Side-chain swaps in a minibinder against a bacterial antitoxin

The target is an antitoxin from Pseudomonadota, or possibly one domain of it: MGAELKITDSETIKLAESLAAARGESVQQTIRDALGRVQAAMDADFERELAEKIAKMDEISRRFREKMPAEWHHMTSKQIMDSIYADDGSFA

The starting design is a 92-residue minibinder: SDEEDEELKKEALKILAAIVMMINDNKKRMRDYYKRKNPSKEEREKFEKLRKKAAKLLSKAKEILKKIPGDDDEELEELIDDVIELIEIFFG

Structure prediction before any mutation:
Amino acid sequence: MGAELKITDSETIKLAESLAAARGESVQQTIRDALGRVQAAMDADFERELAEKIAKMDEISRRFREKMPAEWHHMTSKQIMDSIYADDGSFA
Amino acid sequence: SDEEDEELKKEALKILAAIVMMINDNKKRMRDYYKRKNPSKEEREKFEKLRKKAAKLLSKAKEILKKIPGDDDEELEELIDDVIELIEIFFG
């Protein structure tokens, strides 16, 4: 016997049956599709928020980079830190 | 002397640049980290090491700038604020 979920709320059952009938499919498939759509919407919201964070980070970095000496535009963070901490080793 | 002050400003700016570049080098790691429901212990430790490194570098940059008597360099203060915002977005 596999995993089981019981739904006893009559209004939820009525809605699921009505939607399944309208869609020409089983109640199980209708529920699976509905849950899939909720999950996809939540994932899309998260991706949008993350993209907005990255865009903001990119803008801040662009403004900062414009004020950097040109010689630093080609250096990694490690290369810059090595020029500051030649023998300290505390951050390497 | 003015030469010493300018060298201190360059040192602090280089440290701030290292923070910005380190964050940019790890944007993919950040995105992957925040998408995982259960990041591994190794992933959590690496992300925490980045946070601690950024905080330590920022503190060092601020300490260097305190050595410059009576200097209210608005551009450097804006850069510090930008780096703080970048850290907050990346690690928040």

The site is mostly helical. It offers nonpolar surface at target F46, L50, M57, I60, F64, W72, I80, M81 and I84, with charged residues scattered alongside. Binder helix 1 runs along most of this surface, helix 2 meets target M81 and F91, and helix 3 follows the target from K53 to K67. All structures and binding effects described here are computed predictions, and none was measured in a laboratory.

Each mutant is built on the current lead, meaning the best design so far, and is compared with it. Swaps always refer to binder residues.

E11A+K27R scores about level with the starting design. Both positions lie in helix 1. Alanine gives up most of the contact that E11 makes with target I84, while arginine keeps the salt bridge from position 27 to target D58 but no longer rests against target M57. The lost packing appears to be dispensable, or is offset by small gains elsewhere. Neither swap is kept.

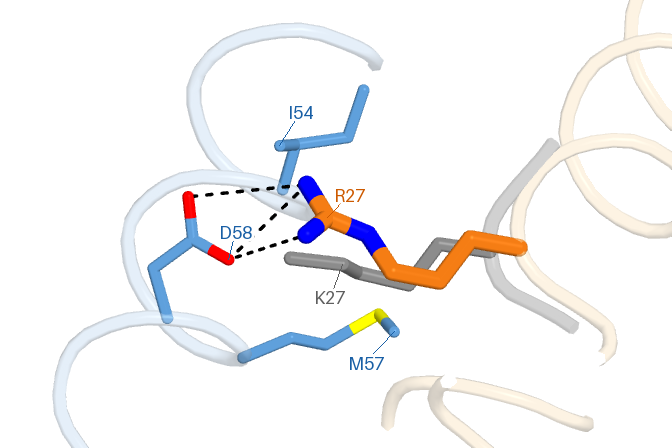
K27R beside target I54, M57 and D58, with the old side chain in gray, the new one in orange and target residues in blue. Here and below, any dashes link polar atoms that lie close in one sampled model; a bond that most other predictions lack is treated as absent in the text.

K27Y+R31Q also has a neutral predicted effect. Tyrosine stays against target M57 and replaces the salt bridge to target D58 with a hydrogen bond. Glutamine keeps the contact of R31 with target L50 and adds I54, while binder K35 loses its salt bridge to target E47. In this pairing, at least, position 27 does not seem to need a positive charge.

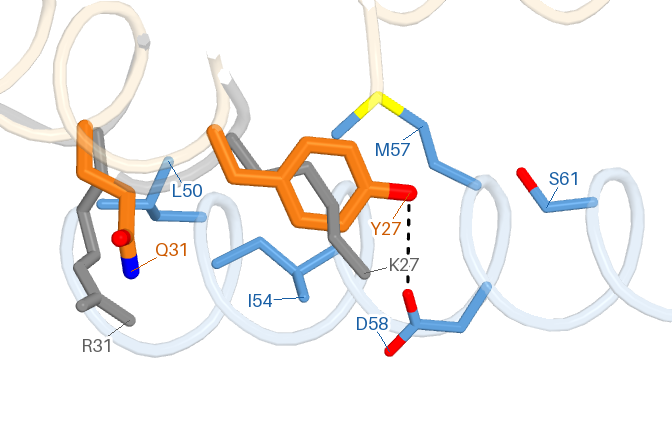
K27Y+R31Q with target L50, I54, M57, D58 and S61.

A17S leaves predicted binding about where it was. This helix 1 alanine lies against the rings of target F64 and W72. Serine, similarly small but polar, keeps only W72, and binder L13 picks up target P69. The exchange looks roughly even, and the starting design remains the current lead.

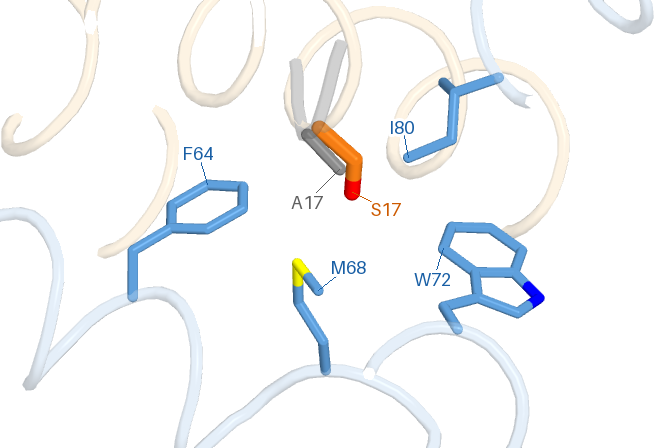
A17S among target F64, M68, W72 and I80.

E75K scores on a par with the current lead. In helix 3, both glutamate and lysine lie against target K67. Reversing a charge next to a lysine might seem costly, but E75 forms no salt bridge with it in the model, which may explain the tolerance.

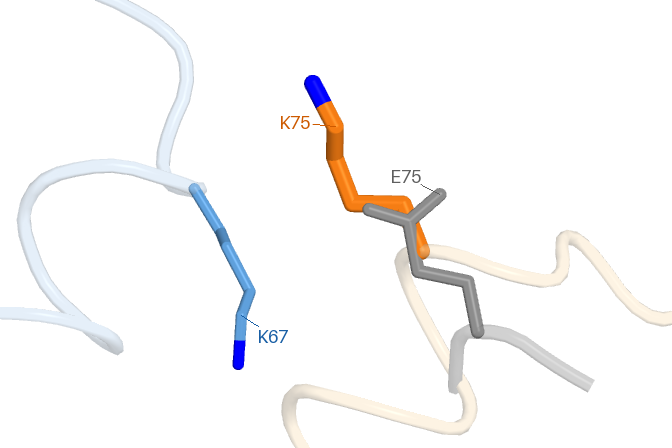
E75K next to target K67.

Y34F makes no clear difference to the prediction. Without the hydroxyl, this helix 1 ring settles against target F46, which tyrosine only grazes. Closer aromatic contact at this end of the site is not enough to displace the current lead.

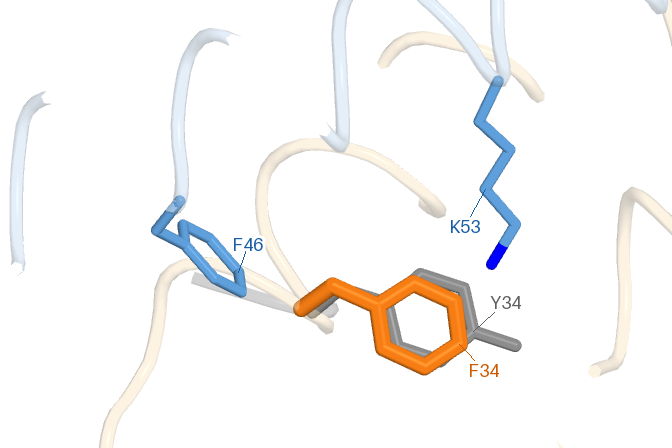
Y34F with target F46 and K53.

For G92H, the predicted effect is neutral. The binder's last residue sits in a loop and only brushes target K53, whether it is glycine or histidine. The added ring probably finds too little surface there to matter.

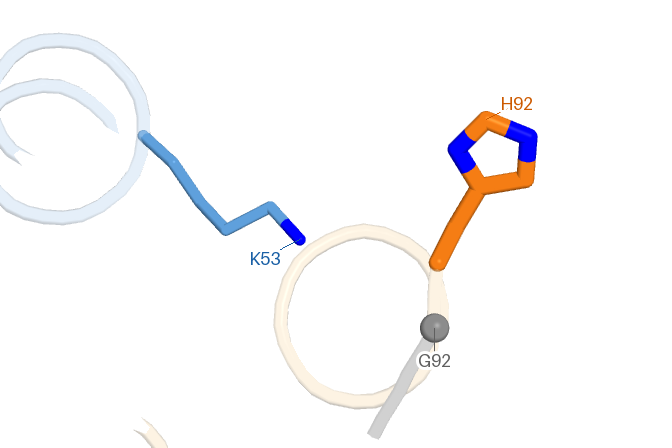
G92H near target K53.

E75F scores about the same as the current lead. Phenylalanine leans on target K67 as glutamate does, and nearby binder D82 and E85 gain salt bridges to target K67 and R63, respectively. Acidic, basic and aromatic side chains all fare alike at position 75, suggesting that it contributes little.

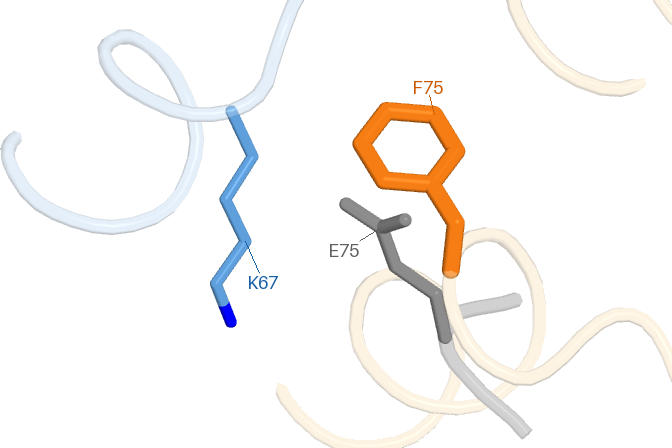
E75F next to target K67.

I23E is predicted to destabilize the complex. Both side chains at this helix 1 position only skim target M57, so direct contact does not explain the result. Elsewhere, binder L13, E85 and I89 lose their packing against target W72, I60 and K56, respectively. A charge in place of a hydrophobic residue may disturb how the binder's own helices fit together. The isoleucine stays.

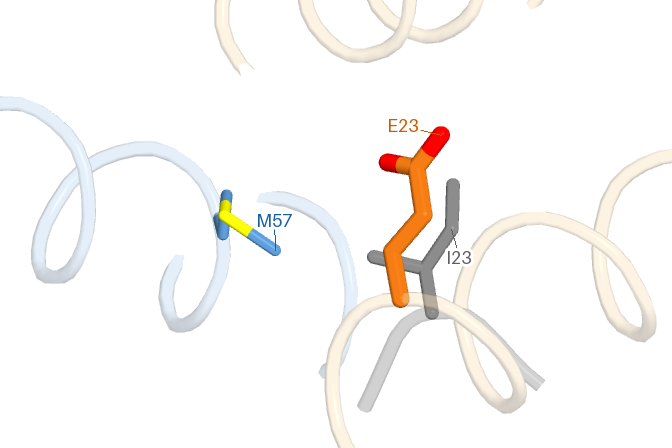
I23E near target M57.

I89P scores far below the current lead. In helix 3, isoleucine nestles against target K53, K56 and M57, whereas the proline mutant cannot be placed on the target with any confidence. Proline lacks the backbone NH that a helix uses for hydrogen bonding, so it plausibly distorts the end of the helix as well as removing the isoleucine's packing.

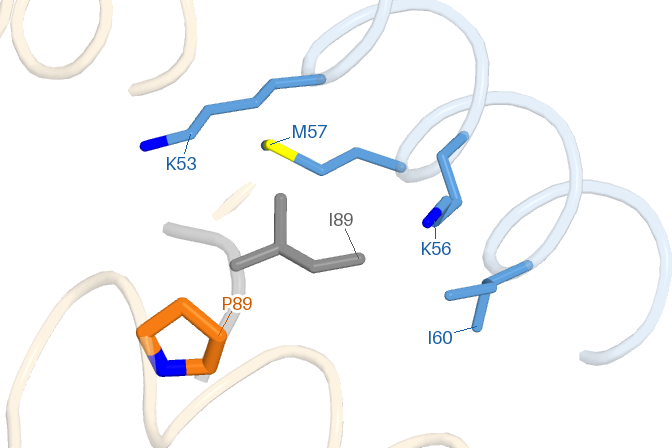
I89P laid onto the earlier design's pose, with target K53, K56, M57 and I60.

K60R is predicted to stabilize the complex. The helix 2 lysine hardly reaches target Y85, while arginine lies against target F91 in a loop. Its flat, charged guanidinium group suits an aromatic ring, a likely reason for the gain. Helix 1 also makes new contacts: binder K10 forms a salt bridge with target E71, binder I15 meets target I84, and binder M22 meets target M81. This mutant becomes the current lead, and K60R is carried forward.

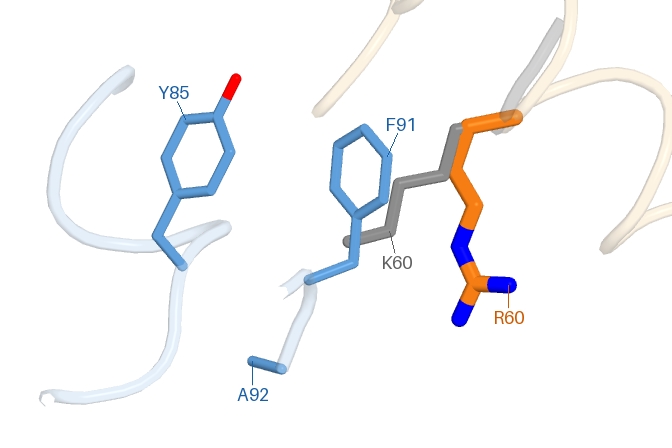
K60R with target Y85, F91 and A92.

K14R+Y34F scores below the new lead. In helix 1, arginine keeps the lysine's contacts with target W72 and I84 and adds S83, and F34 again closes on target F46. However, binder K10 and L13 both come away from target W72, and K10 loses target E71. Since Y34F alone is neutral in the starting design, the bulkier arginine is the likelier cause, though it is not tested separately.

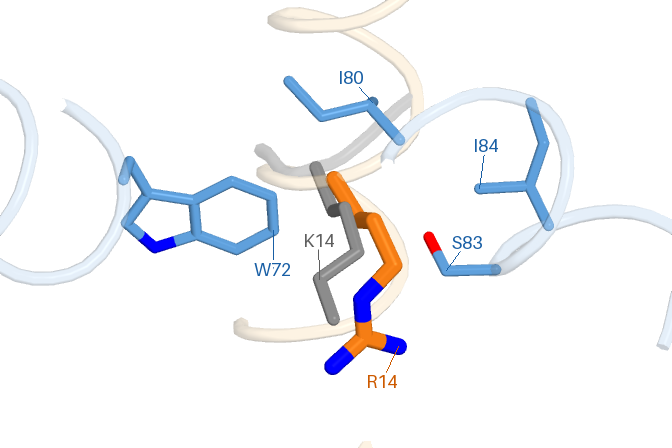
K14R with target W72, I80, S83 and I84.

I89L+F90Y is predicted to leave stability about unchanged. Leucine covers the same target K53, K56 and M57 as isoleucine and adds a backbone hydrogen bond to that K53. Tyrosine, like phenylalanine, rests on target M57. The end of helix 3 seems to accept conservative swaps that preserve the helix and its nonpolar face. The current lead stands.

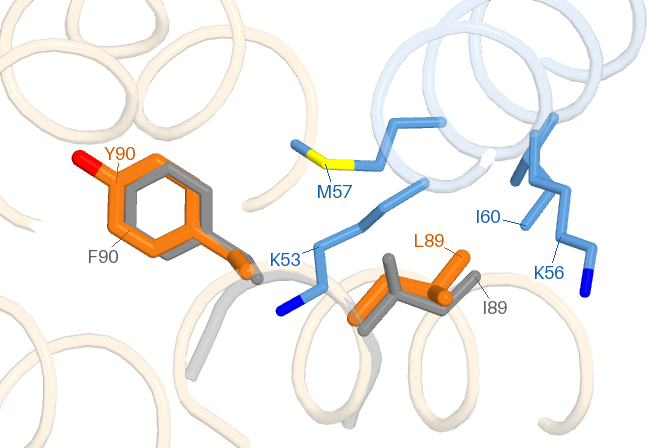
I89L+F90Y with target K53, K56, M57 and I60.

For K14L, the predicted effect is negative. Leucine retains target W72 and I84 and adds I80 and S83, which looks attractive locally. Yet binder K10 loses its salt bridge to target E71, and binder L57 parts from target M81. The extra packing at one position apparently fails to repay these losses, so K14 is retained.

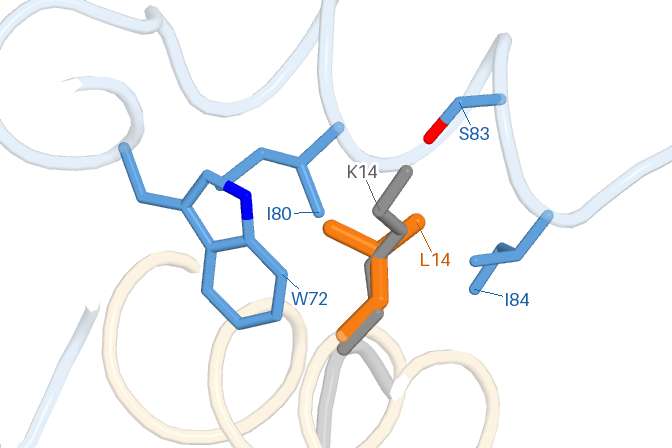
K14L with target W72, I80, S83 and I84.

E75Q+D82E scores below the current lead. In helix 3, position 75 goes from a faint contact with target K67 to no lasting contact. D82 lies against target I60 and pairs with target R63, and the longer glutamate abandons both to pair with target K67. Binder K10 also loses target E71 and W72. The earlier tolerance at position 75 points toward D82E, but the pair does not isolate it.

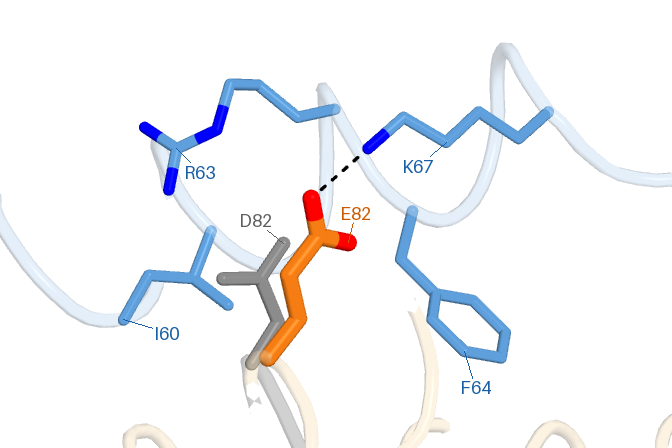
D82E with target I60, R63, F64 and K67.

E11A+K14L is predicted to destabilize the complex. In the current lead E11 only grazes target A92, and alanine has no steady partner. L14 keeps target W72 and I84 and adds S83, but binder K10 again loses target E71, and binder M22 and K53 leave target M81. Trimming position 11 does not rescue the leucine.

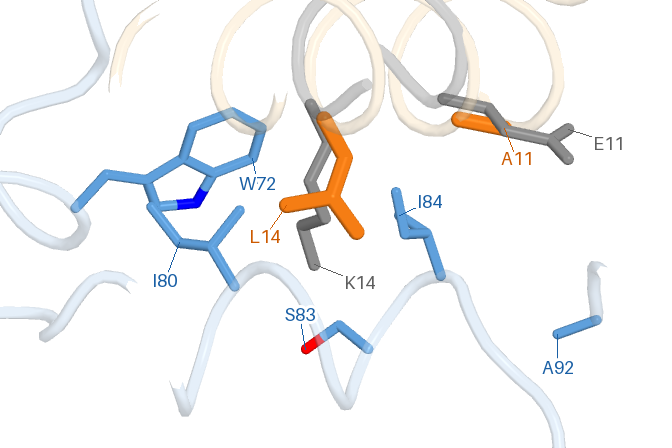
E11A+K14L with target W72, I80, S83, I84 and A92.

K10E+M30I has a negative predicted effect. Glutamate at position 10 removes the salt bridge to target E71, puts like charges near each other and keeps only a trace of the contact with target W72. Farther along helix 1, isoleucine holds the methionine's contact with target M57 and adds target L50 and K53. The charge reversal is the more plausible cause, although neither swap is tried alone.

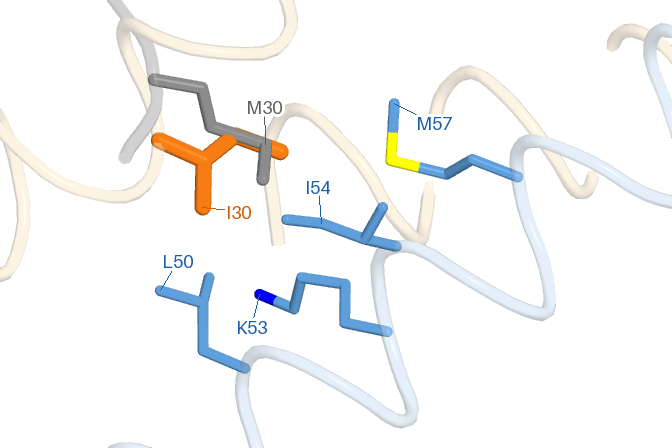
M30I with target L50, K53, I54 and M57.

Y34W+F90Y scores level with the current lead. Tryptophan makes fuller contact with target F46 than Y34 does, and Y90 stays on target M57, while binder K35 loses target E47 and L50. As with phenylalanine, a closer ring at position 34 brings no clear benefit, and the pair is set aside.

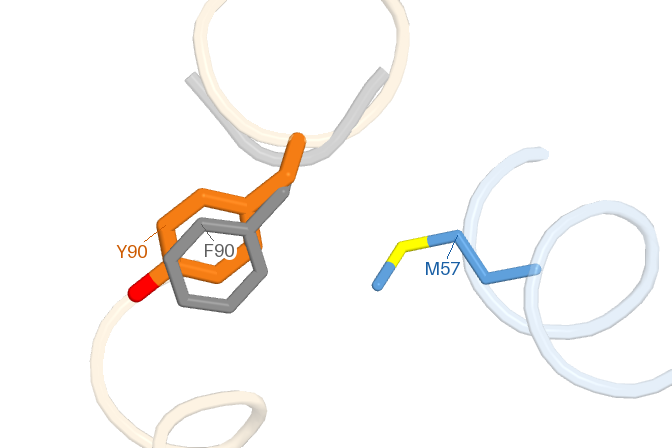
F90Y beside target M57.

With L13M, predicted binding is essentially unchanged. Leucine and methionine both reach from helix 1 to target M68 and W72. They are nonpolar and similar in size, so they probably do the same job here. The current lead keeps its leucine.

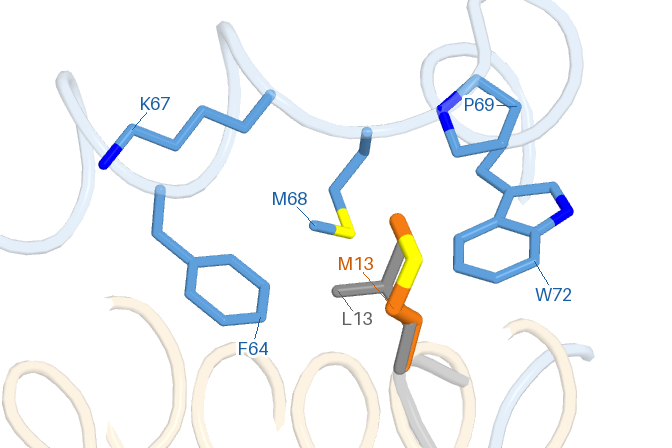
L13M with target F64, K67, M68, P69 and W72.

A17L+R36P scores above the current lead. Alanine at position 17 touches target F64 and W72, and leucine extends that contact to M68 and I80, apparently filling a hydrophobic pocket that alanine and serine are too small to occupy. Binder K14 also gains a hydrogen bond to target S83. Position 36 lies in a loop and has no lasting target contact as arginine or proline. The contacts favor leucine as the explanation, but proline could help by stiffening the loop, and their effects are not separated. Both swaps are kept.

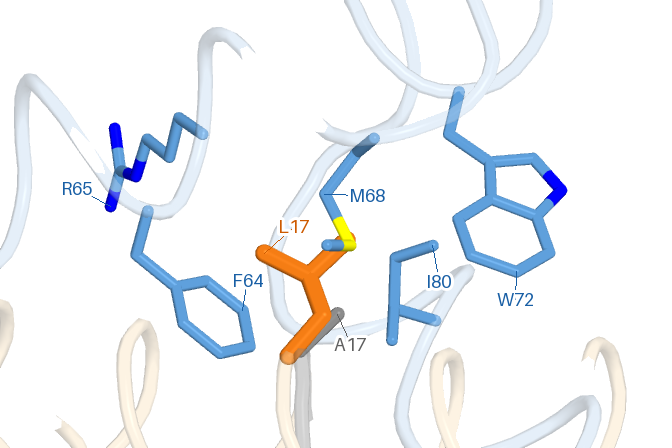
A17L among target F64, R65, M68, W72 and I80.

The best design overall carries A17L+R36P+K60R and scores far above the start, with a confidently predicted interface: SDEEDEELKKEALKILLAIVMMINDNKKRMRDYYKPKNPSKEEREKFEKLRKKAAKLLSRAKEILKKIPGDDDEELEELIDDVIELIEIFFG

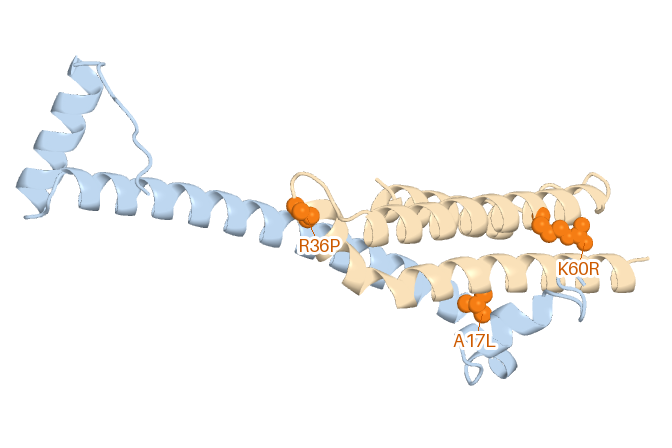
The final complex, with the target in pale blue, the binder in pale orange and the side chains changed by A17L+R36P+K60R as orange spheres.

Against this target, the predictions favor a long nonpolar face with charged partners along its edges. On helix 1, binder L13, L16, L17 and V20 cover the patch formed by target F64, M68, W72 and I80. Leucine or methionine serves at position 13, and leucine at 17 is favored when introduced together with proline at 36. On helix 2, arginine is preferred to lysine at position 60, beside target F91. On helix 3, binder L86, I89 and F90 gather around target M57, with leucine at 89 and tyrosine at 90 also accepted.

Among charged residues, the predictions favor keeping binder K10 opposite target E71, since every mutant that loses this bridge scores lower, although that association does not prove a cause. They also favor lysine over leucine at binder position 14 and, less certainly, over arginine, and probably aspartate at 82 facing target R63. Binder positions 27, 34, 75 and 92 tolerate the swaps tried in the starting design but show no gain. The changes to avoid are proline in the helix at 89, glutamate in place of the hydrophobic I23, and swaps that add local packing at the expense of contacts around target E71, W72 and M81.